# Substitutions in a minibinder against an ecdysozoan EF-hand protein

The target was an EF-hand domain-containing protein from Ecdysozoa.

Target sequence: MLQIFNIKITIYLCLTVLRRAFSMFDSEKQGRIEKEKVRTILNTMVHNYDDLELDRMLDSEDAEACGKLNFDSFVRVAIHFLEEDDEKLQKELKEAFRLYDKEGNGYIPTSSLREILAALDEQLTPDQLNEMIAEIDTDASGTVDFDEFMAMMTGD

Starting binder sequence: MPFFVHIMQLMETIQKLIEKGFSKSEIVRILQELAEKGIEEYIKELKKRRGDDDDDDDEEEKLVKMMFEDGLKTLLKFFLNQ

All structures and binding outcomes here were predicted by a computer model, and none was measured.

## Contacts across the binder's three helices

Candidate 1 took the starting binder as its template and changed phenylalanine 4 to leucine, leucine 46 to methionine and phenylalanine 78 to methionine. Phe4 had rested on target Leu13, Cys14 and Leu82, Leu46 on target Thr44, and Phe78 on target Phe5, Ile9, Tyr12 and Leu120. The set was predicted to destabilize the complex severely. No reliable pose emerged, perhaps because two aromatic rings had been removed from largely nonpolar patches.

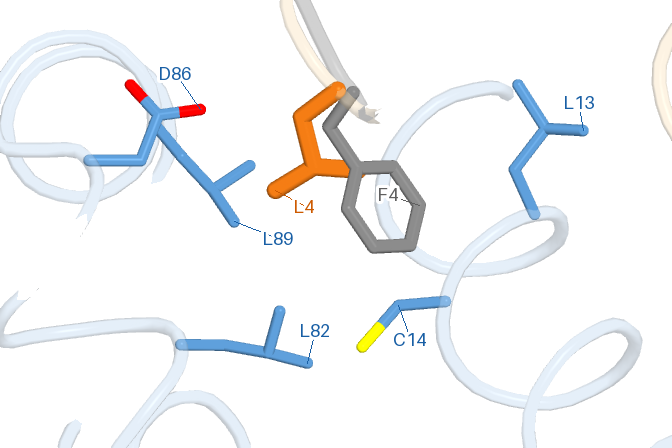
Phenylalanine 4 to leucine on the template's pose, with the old side chain gray, the new one orange and target residues, including Leu13, Cys14 and Leu82, blue. Dashes in these pictures mark polar contacts in a single prediction; the text follows the consensus of the predictions, so the two can differ.

Candidate 2 changed leucine 63 to histidine, leucine 75 to tyrosine and phenylalanine 78 to serine. Leu63 had sat among target Ala21, Met24, Ile41 and Thr44, while Leu75 grazed target Ile9, part of the patch under binder Phe78. Affinity was expected to fall sharply. The binder could not be placed with confidence, and polar groups at two hydrophobic sites were a plausible cause.

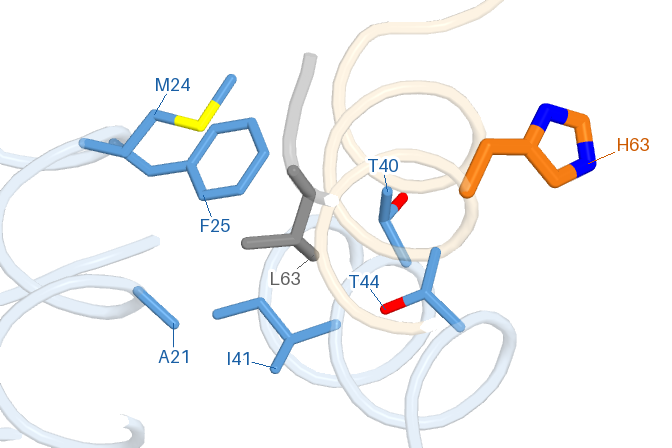
Leucine 63 to histidine on the template's pose, among target Ala21, Met24, Ile41 and Thr44.

Candidate 3 changed glutamate 60 to aspartate, leucine 75 to lysine and lysine 77 to glutamate, all in helix 3. Glu60 had leaned on target Thr44, Leu75 had brushed target Ile9, and Lys77 had skimmed target Tyr12 and Leu120. The combination was predicted to be strongly deleterious. Its pose was uncertain, and those modest contacts did not explain so large a loss.

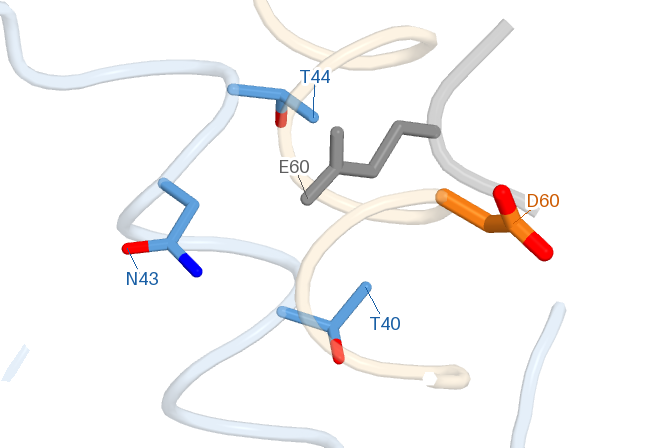
Glutamate 60 to aspartate on the template's pose, near target Thr40, Asn43 and Thr44.

Candidate 4 changed arginine 49 to histidine, lysine 62 to phenylalanine and valine 64 to histidine. Arg49 had hydrogen-bonded to target His47 and the backbone at Asn43 and His47; Lys62 and Val64 had touched target Met24 and Thr44, respectively. It was far inferior by the score and gave no dependable pose. A shorter residue 49 or crowding from the new rings might have contributed.

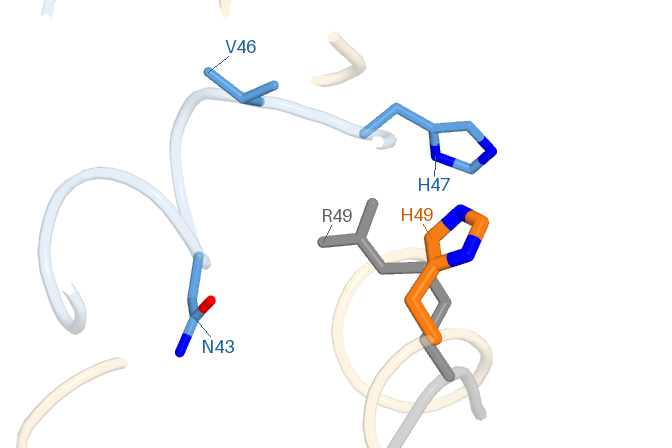
Arginine 49 to histidine on the template's pose, beside target Asn43, Val46 and His47.

## Around target Phe5, Asn6 and Ile9

Candidate 5, still built on the starting binder, changed methionine 11 to serine, threonine 74 to methionine and phenylalanine 79 to leucine. Met11 had contacted target Asn6 and Ile9, Thr74 target Tyr12 and Leu13, and Phe79 target Phe5 and Ile9. These substitutions were expected to reduce affinity. Met74 added target Ile9, but Ser11 and Leu79 held no lasting contact, and binder Gln15 lost its hydrogen bond to target Asn6. The smaller side chains probably fell short of the target helix.

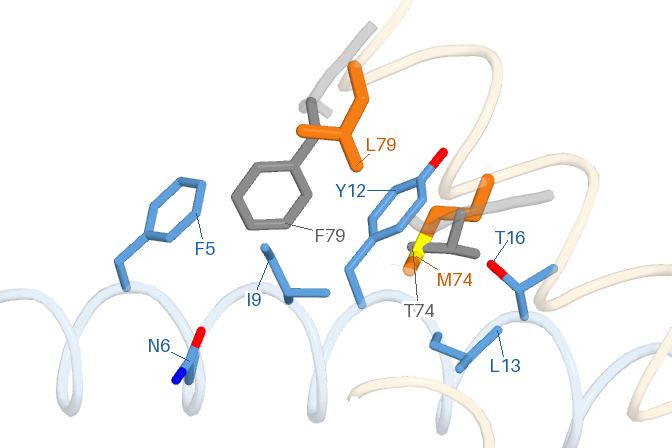
Threonine 74 to methionine and phenylalanine 79 to leucine, facing target Phe5, Ile9, Tyr12 and Leu13.

Candidate 6 changed methionine 11 to arginine, glutamate 45 to tyrosine and glutamate 60 to isoleucine. Met11 had lain against target Asn6 and Ile9 and Glu60 against target Thr44, while Glu45 had no regular partner. The complex was predicted to be destabilized. Tyr45 hydrogen-bonded to target His47 and met target Gln123, but Arg11 and Ile60 made only glancing contact, and binder Gln15 again lost its bond. The losses apparently outweighed the gains.

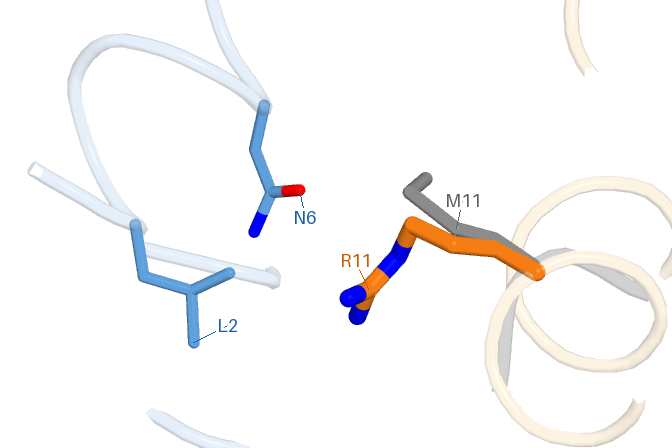
Methionine 11 to arginine near target Leu2 and Asn6, with the template overlaid on the new pose.

Candidate 7 changed phenylalanine 3 to tyrosine, glutamine 15 to tyrosine and leucine 75 to isoleucine. Phe3 had touched target Val17, Gln15 had bonded to target Asn6, and Leu75 had just reached target Ile9. The candidate was inferior by the score. With no trustworthy pose, loss of the glutamine's hydrogen bond remained only a possible reason.

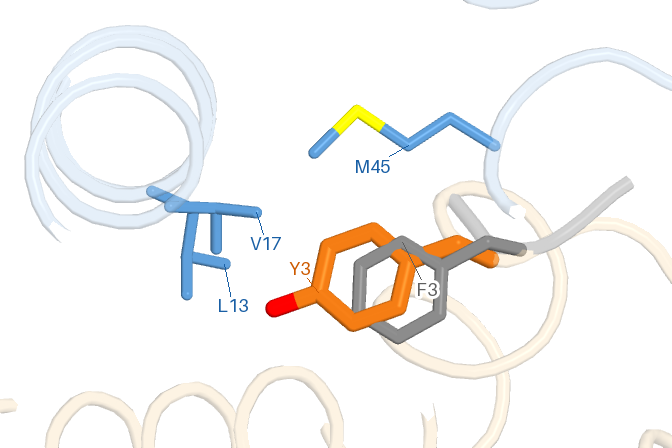
Phenylalanine 3 to tyrosine on the template's pose, near target Leu13, Val17 and Met45.

## The patches around target Thr44 and Leu13

Candidate 8 changed tyrosine 42 to glutamate, lysine 62 to alanine and leucine 63 to histidine. Tyr42 had covered target Thr44 and hydrogen-bonded to its backbone, Lys62 had touched target Met24, and Leu63 had contacted both. A large reduction in affinity was expected. No convincing pose formed. Charged glutamate cannot donate tyrosine's hydrogen bond, and histidine probably suited the nonpolar site poorly.

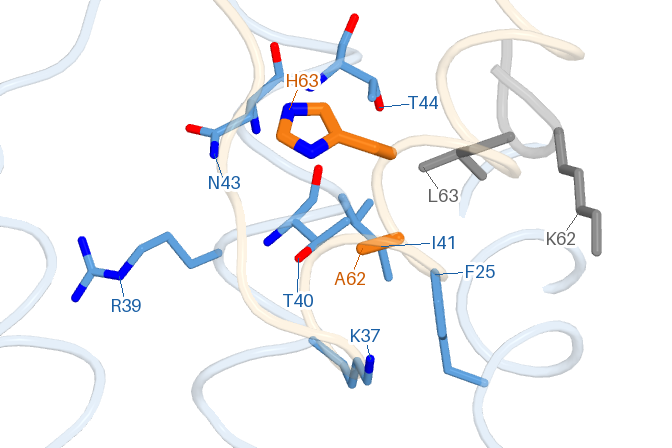
Leucine 63 to histidine and lysine 62 to alanine on the template's pose, with target Phe25, Ile41 and Thr44.

Candidate 9 changed leucine 46 to aspartate, leucine 63 to alanine and phenylalanine 78 to tyrosine. Both leucines had pressed against target Thr44, and Phe78 against the patch around target Ile9. The substitutions were predicted to be highly deleterious, and the placement was unresolved. A buried charge, a cavity or an unpaired hydroxyl could each have been responsible.

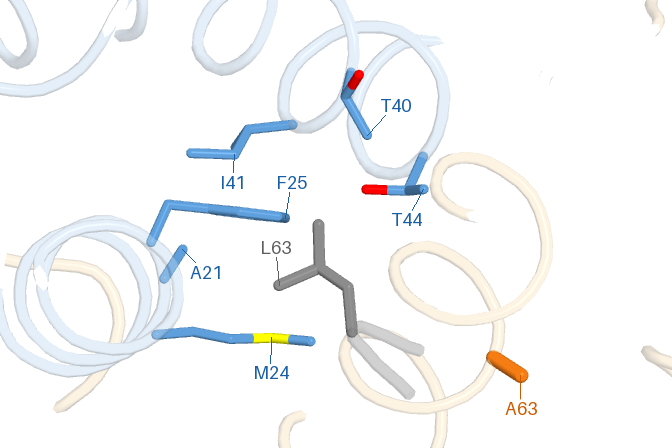
Leucine 63 to alanine on the template's pose, among target Ala21, Met24, Ile41 and Thr44.

Candidate 10 changed phenylalanine 4 to tyrosine, methionine 11 to leucine and threonine 74 to aspartate. Phe4 and Thr74 had shared target Leu13, and Met11 had met target Asn6 and Ile9. By the score it was much inferior to the template. The model found no reliable arrangement, possibly because a hydroxyl and a carboxylate were costly to bury near target Leu13.

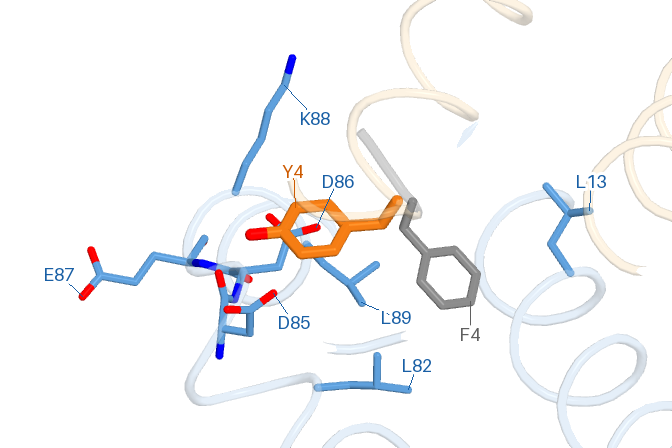
Phenylalanine 4 to tyrosine on the template's pose, near target Leu13, Leu82, Asp86 and Leu89.

## Around target Met24 and Phe25

Candidate 11 changed glutamine 15 to arginine, arginine 49 to histidine and leucine 63 to phenylalanine. Gln15 had bonded to target Asn6 and Arg49 to target Asn43 and His47, while Leu63 lay between target Met24 and Ile41. The set was predicted to destabilize the complex. In a shifted pose, Arg15 paired with target Glu115 and Phe63 added target Phe25, but His49 lost the bond to target Asn43, and binder Phe4 left target Cys14 and Leu82. The new contacts seemed a poor trade.

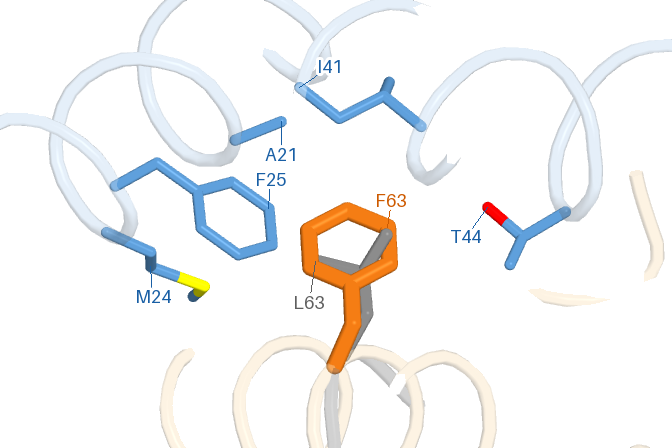
Leucine 63 to phenylalanine among target Met24, Phe25 and Ile41, with the template overlaid on the new pose.

Candidate 12 changed glutamate 12 to lysine, glutamate 60 to lysine and leucine 63 to phenylalanine. Glu12 had no steady partner, whereas Glu60 and Leu63 shared target Thr44. Reduced affinity was expected. Lys12 stayed free, Lys60 only brushed target Thr44, and Phe63 exchanged target Met24 for Met45. Binder Glu59 lost its salt bridge to target Lys37, suggesting that the ring might fit only by disturbing its neighbors.

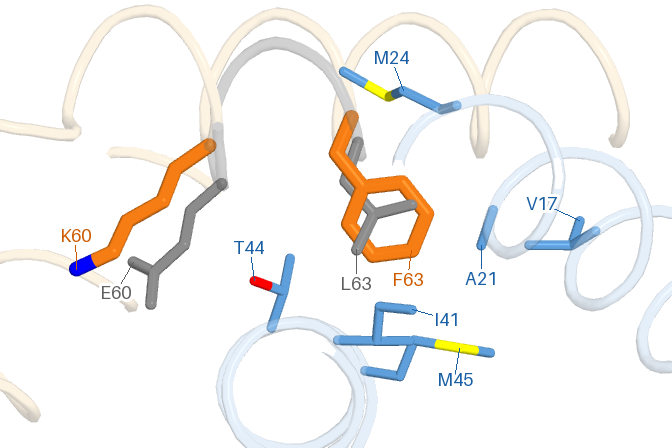
Leucine 63 to phenylalanine and glutamate 60 to lysine near target Ile41, Thr44 and Met45, with the template overlaid on the new pose.

Candidate 13 changed glutamate 59 to leucine, valine 64 to alanine and methionine 66 to arginine. Glu59 had engaged target Lys37 and Phe25, Val64 target Thr44, and Met66 target Arg20, Ala21 and Met24. Severe destabilization was predicted, with no credible pose. Removing a salt bridge while placing a positive charge beside target Arg20 was a likely explanation.

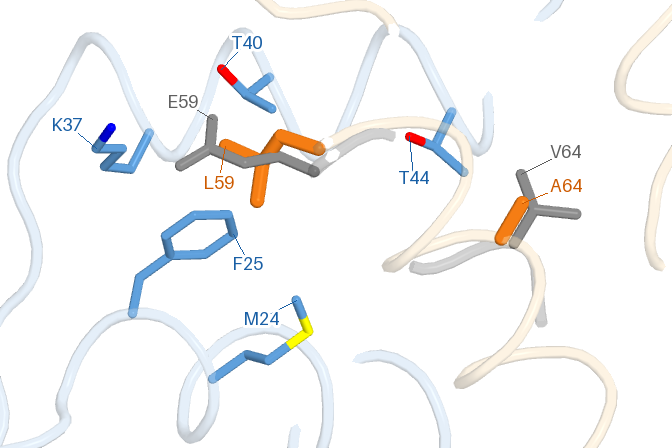
Glutamate 59 to leucine and valine 64 to alanine, with target Phe25, Lys37 and Thr44.

## Binder helices 1 and 3

Candidate 14 changed valine 5 to methionine, methionine 8 to arginine and lysine 62 to alanine. Val5 had grazed target Asp86, Met8 had skimmed target Thr10, Leu89 and Glu92, and Lys62 had rested on target Met24. The set was predicted to stabilize the complex greatly and became the template. Arg8 formed a salt bridge with target Asp86 and lay against target Lys88, while Met5 and Ala62 made only faint contact. The charge pair was the likeliest contributor, although no candidate isolated it.

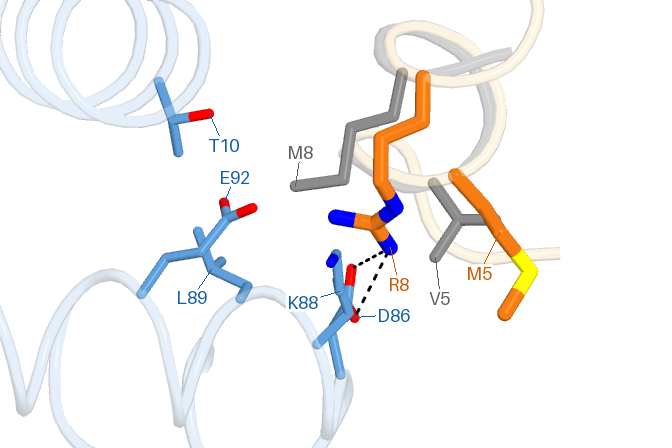
Methionine 8 to arginine and valine 5 to methionine, near target Asp86, Lys88 and Leu89.

Candidate 15 changed glutamate 12 to arginine, methionine 66 to leucine and phenylalanine 78 to glutamine. In the new template, Glu12 had no regular contact, Met66 touched target Arg20 and Ala21, and Phe78 covered target Phe5, Ile9 and Tyr12. The result was far inferior by the score. The binder shifted, and Arg12 reached target Ile4, Phe5 and Glu135, but Leu66 kept only target Arg20 and Gln78 scarcely met target Tyr12. An amide probably could not replace the ring's hydrophobic packing.

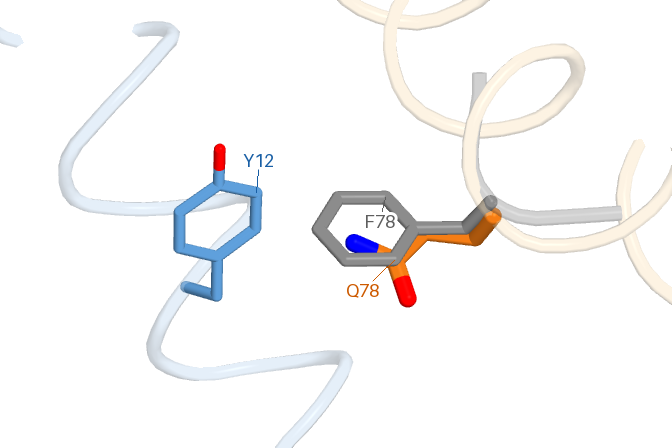
Phenylalanine 78 to glutamine beside target Tyr12, with the template overlaid on the new pose.

Candidate 16 changed glutamine 9 to methionine, lysine 48 to arginine and aspartate 70 to threonine. Only Asp70 had a steady partner, through a salt bridge to target Arg20. The substitutions were expected to enhance affinity and were carried into the template. Thr70 hydrogen-bonded to target Arg20 and nestled against target Leu13, Thr16 and Val17, while Met9 and Arg48 made no lasting contact. Threonine's hydroxyl and methyl plausibly suited this mixed surface, though its effect was not tested alone.

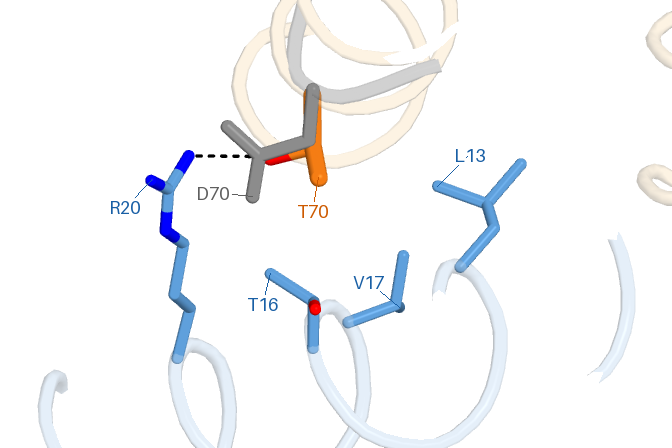
Aspartate 70 to threonine, among target Leu13, Thr16, Val17 and Arg20.

Candidate 17 changed methionine 1 to proline, glycine 71 to valine and phenylalanine 78 to glutamine. Met1 and Gly71 had lightly touched target His47 and Leu13, respectively, and Phe78 had covered target Ile9 and Tyr12. The combination was predicted to be strongly deleterious. In an altered pose, Pro1 met target Leu124 and Val71 pressed on target Leu13, but Gln78 retained only target Ile9. Loss of the ring was again a plausible cause, as was crowding by the valine.

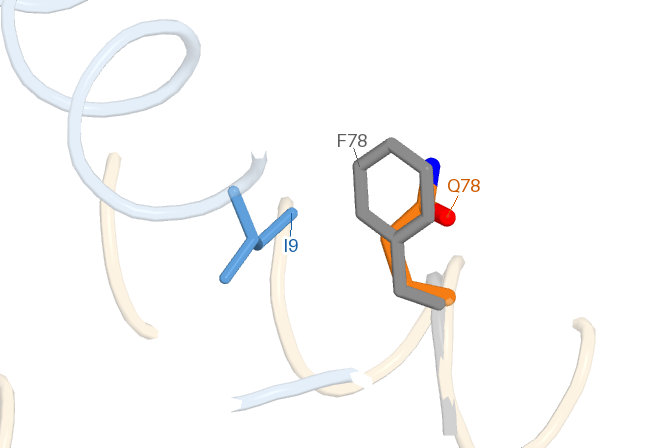
Phenylalanine 78 to glutamine beside target Ile9, with the template overlaid on the new pose.

## The whole interface

Candidate 16 was the best design, far superior to the start by the score. It carried valine 5 to methionine, methionine 8 to arginine, glutamine 9 to methionine, lysine 48 to arginine, lysine 62 to alanine and aspartate 70 to threonine.

Final binder sequence: MPFFMHIRMLMETIQKLIEKGFSKSEIVRILQELAEKGIEEYIKELKRRRGDDDDDDDEEEALVKMMFETGLKTLLKFFLNQ

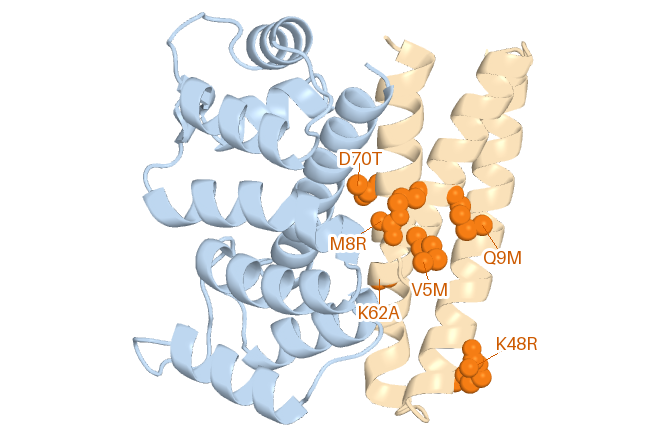
The final complex, with the target pale blue, the binder pale orange and side chains that differ from the start as orange spheres.

Because substitutions always came in groups, preferences at single positions remained inferences. The predictions favored a hydrophobic face along the target helix from Phe5 to Cys14, supplied by binder Phe4, Ile7, Met11, Phe78 and Phe79, with uncharged Thr74 alongside. They also favored a medium aliphatic side chain, binder Leu63, between target Met24 and Ile41, supported by binder Met66 and Met67.

Around this core, they favored matched polar partners: binder Arg8 for target Asp86, Glu59 for target Lys37, and hydrogen bonds from binder Gln15, Tyr42 and Arg49 to target Asn6, Thr44 and His47, respectively. At binder position 70, the favored design had a small residue able both to pack and to bond to target Arg20.

The predictions disfavored every candidate that replaced binder Phe4, Met11, Leu63 or Phe78, even conservatively. They also weighed against putting charged or polar groups on the nonpolar patches, and against gaining peripheral contacts at the expense of established ones.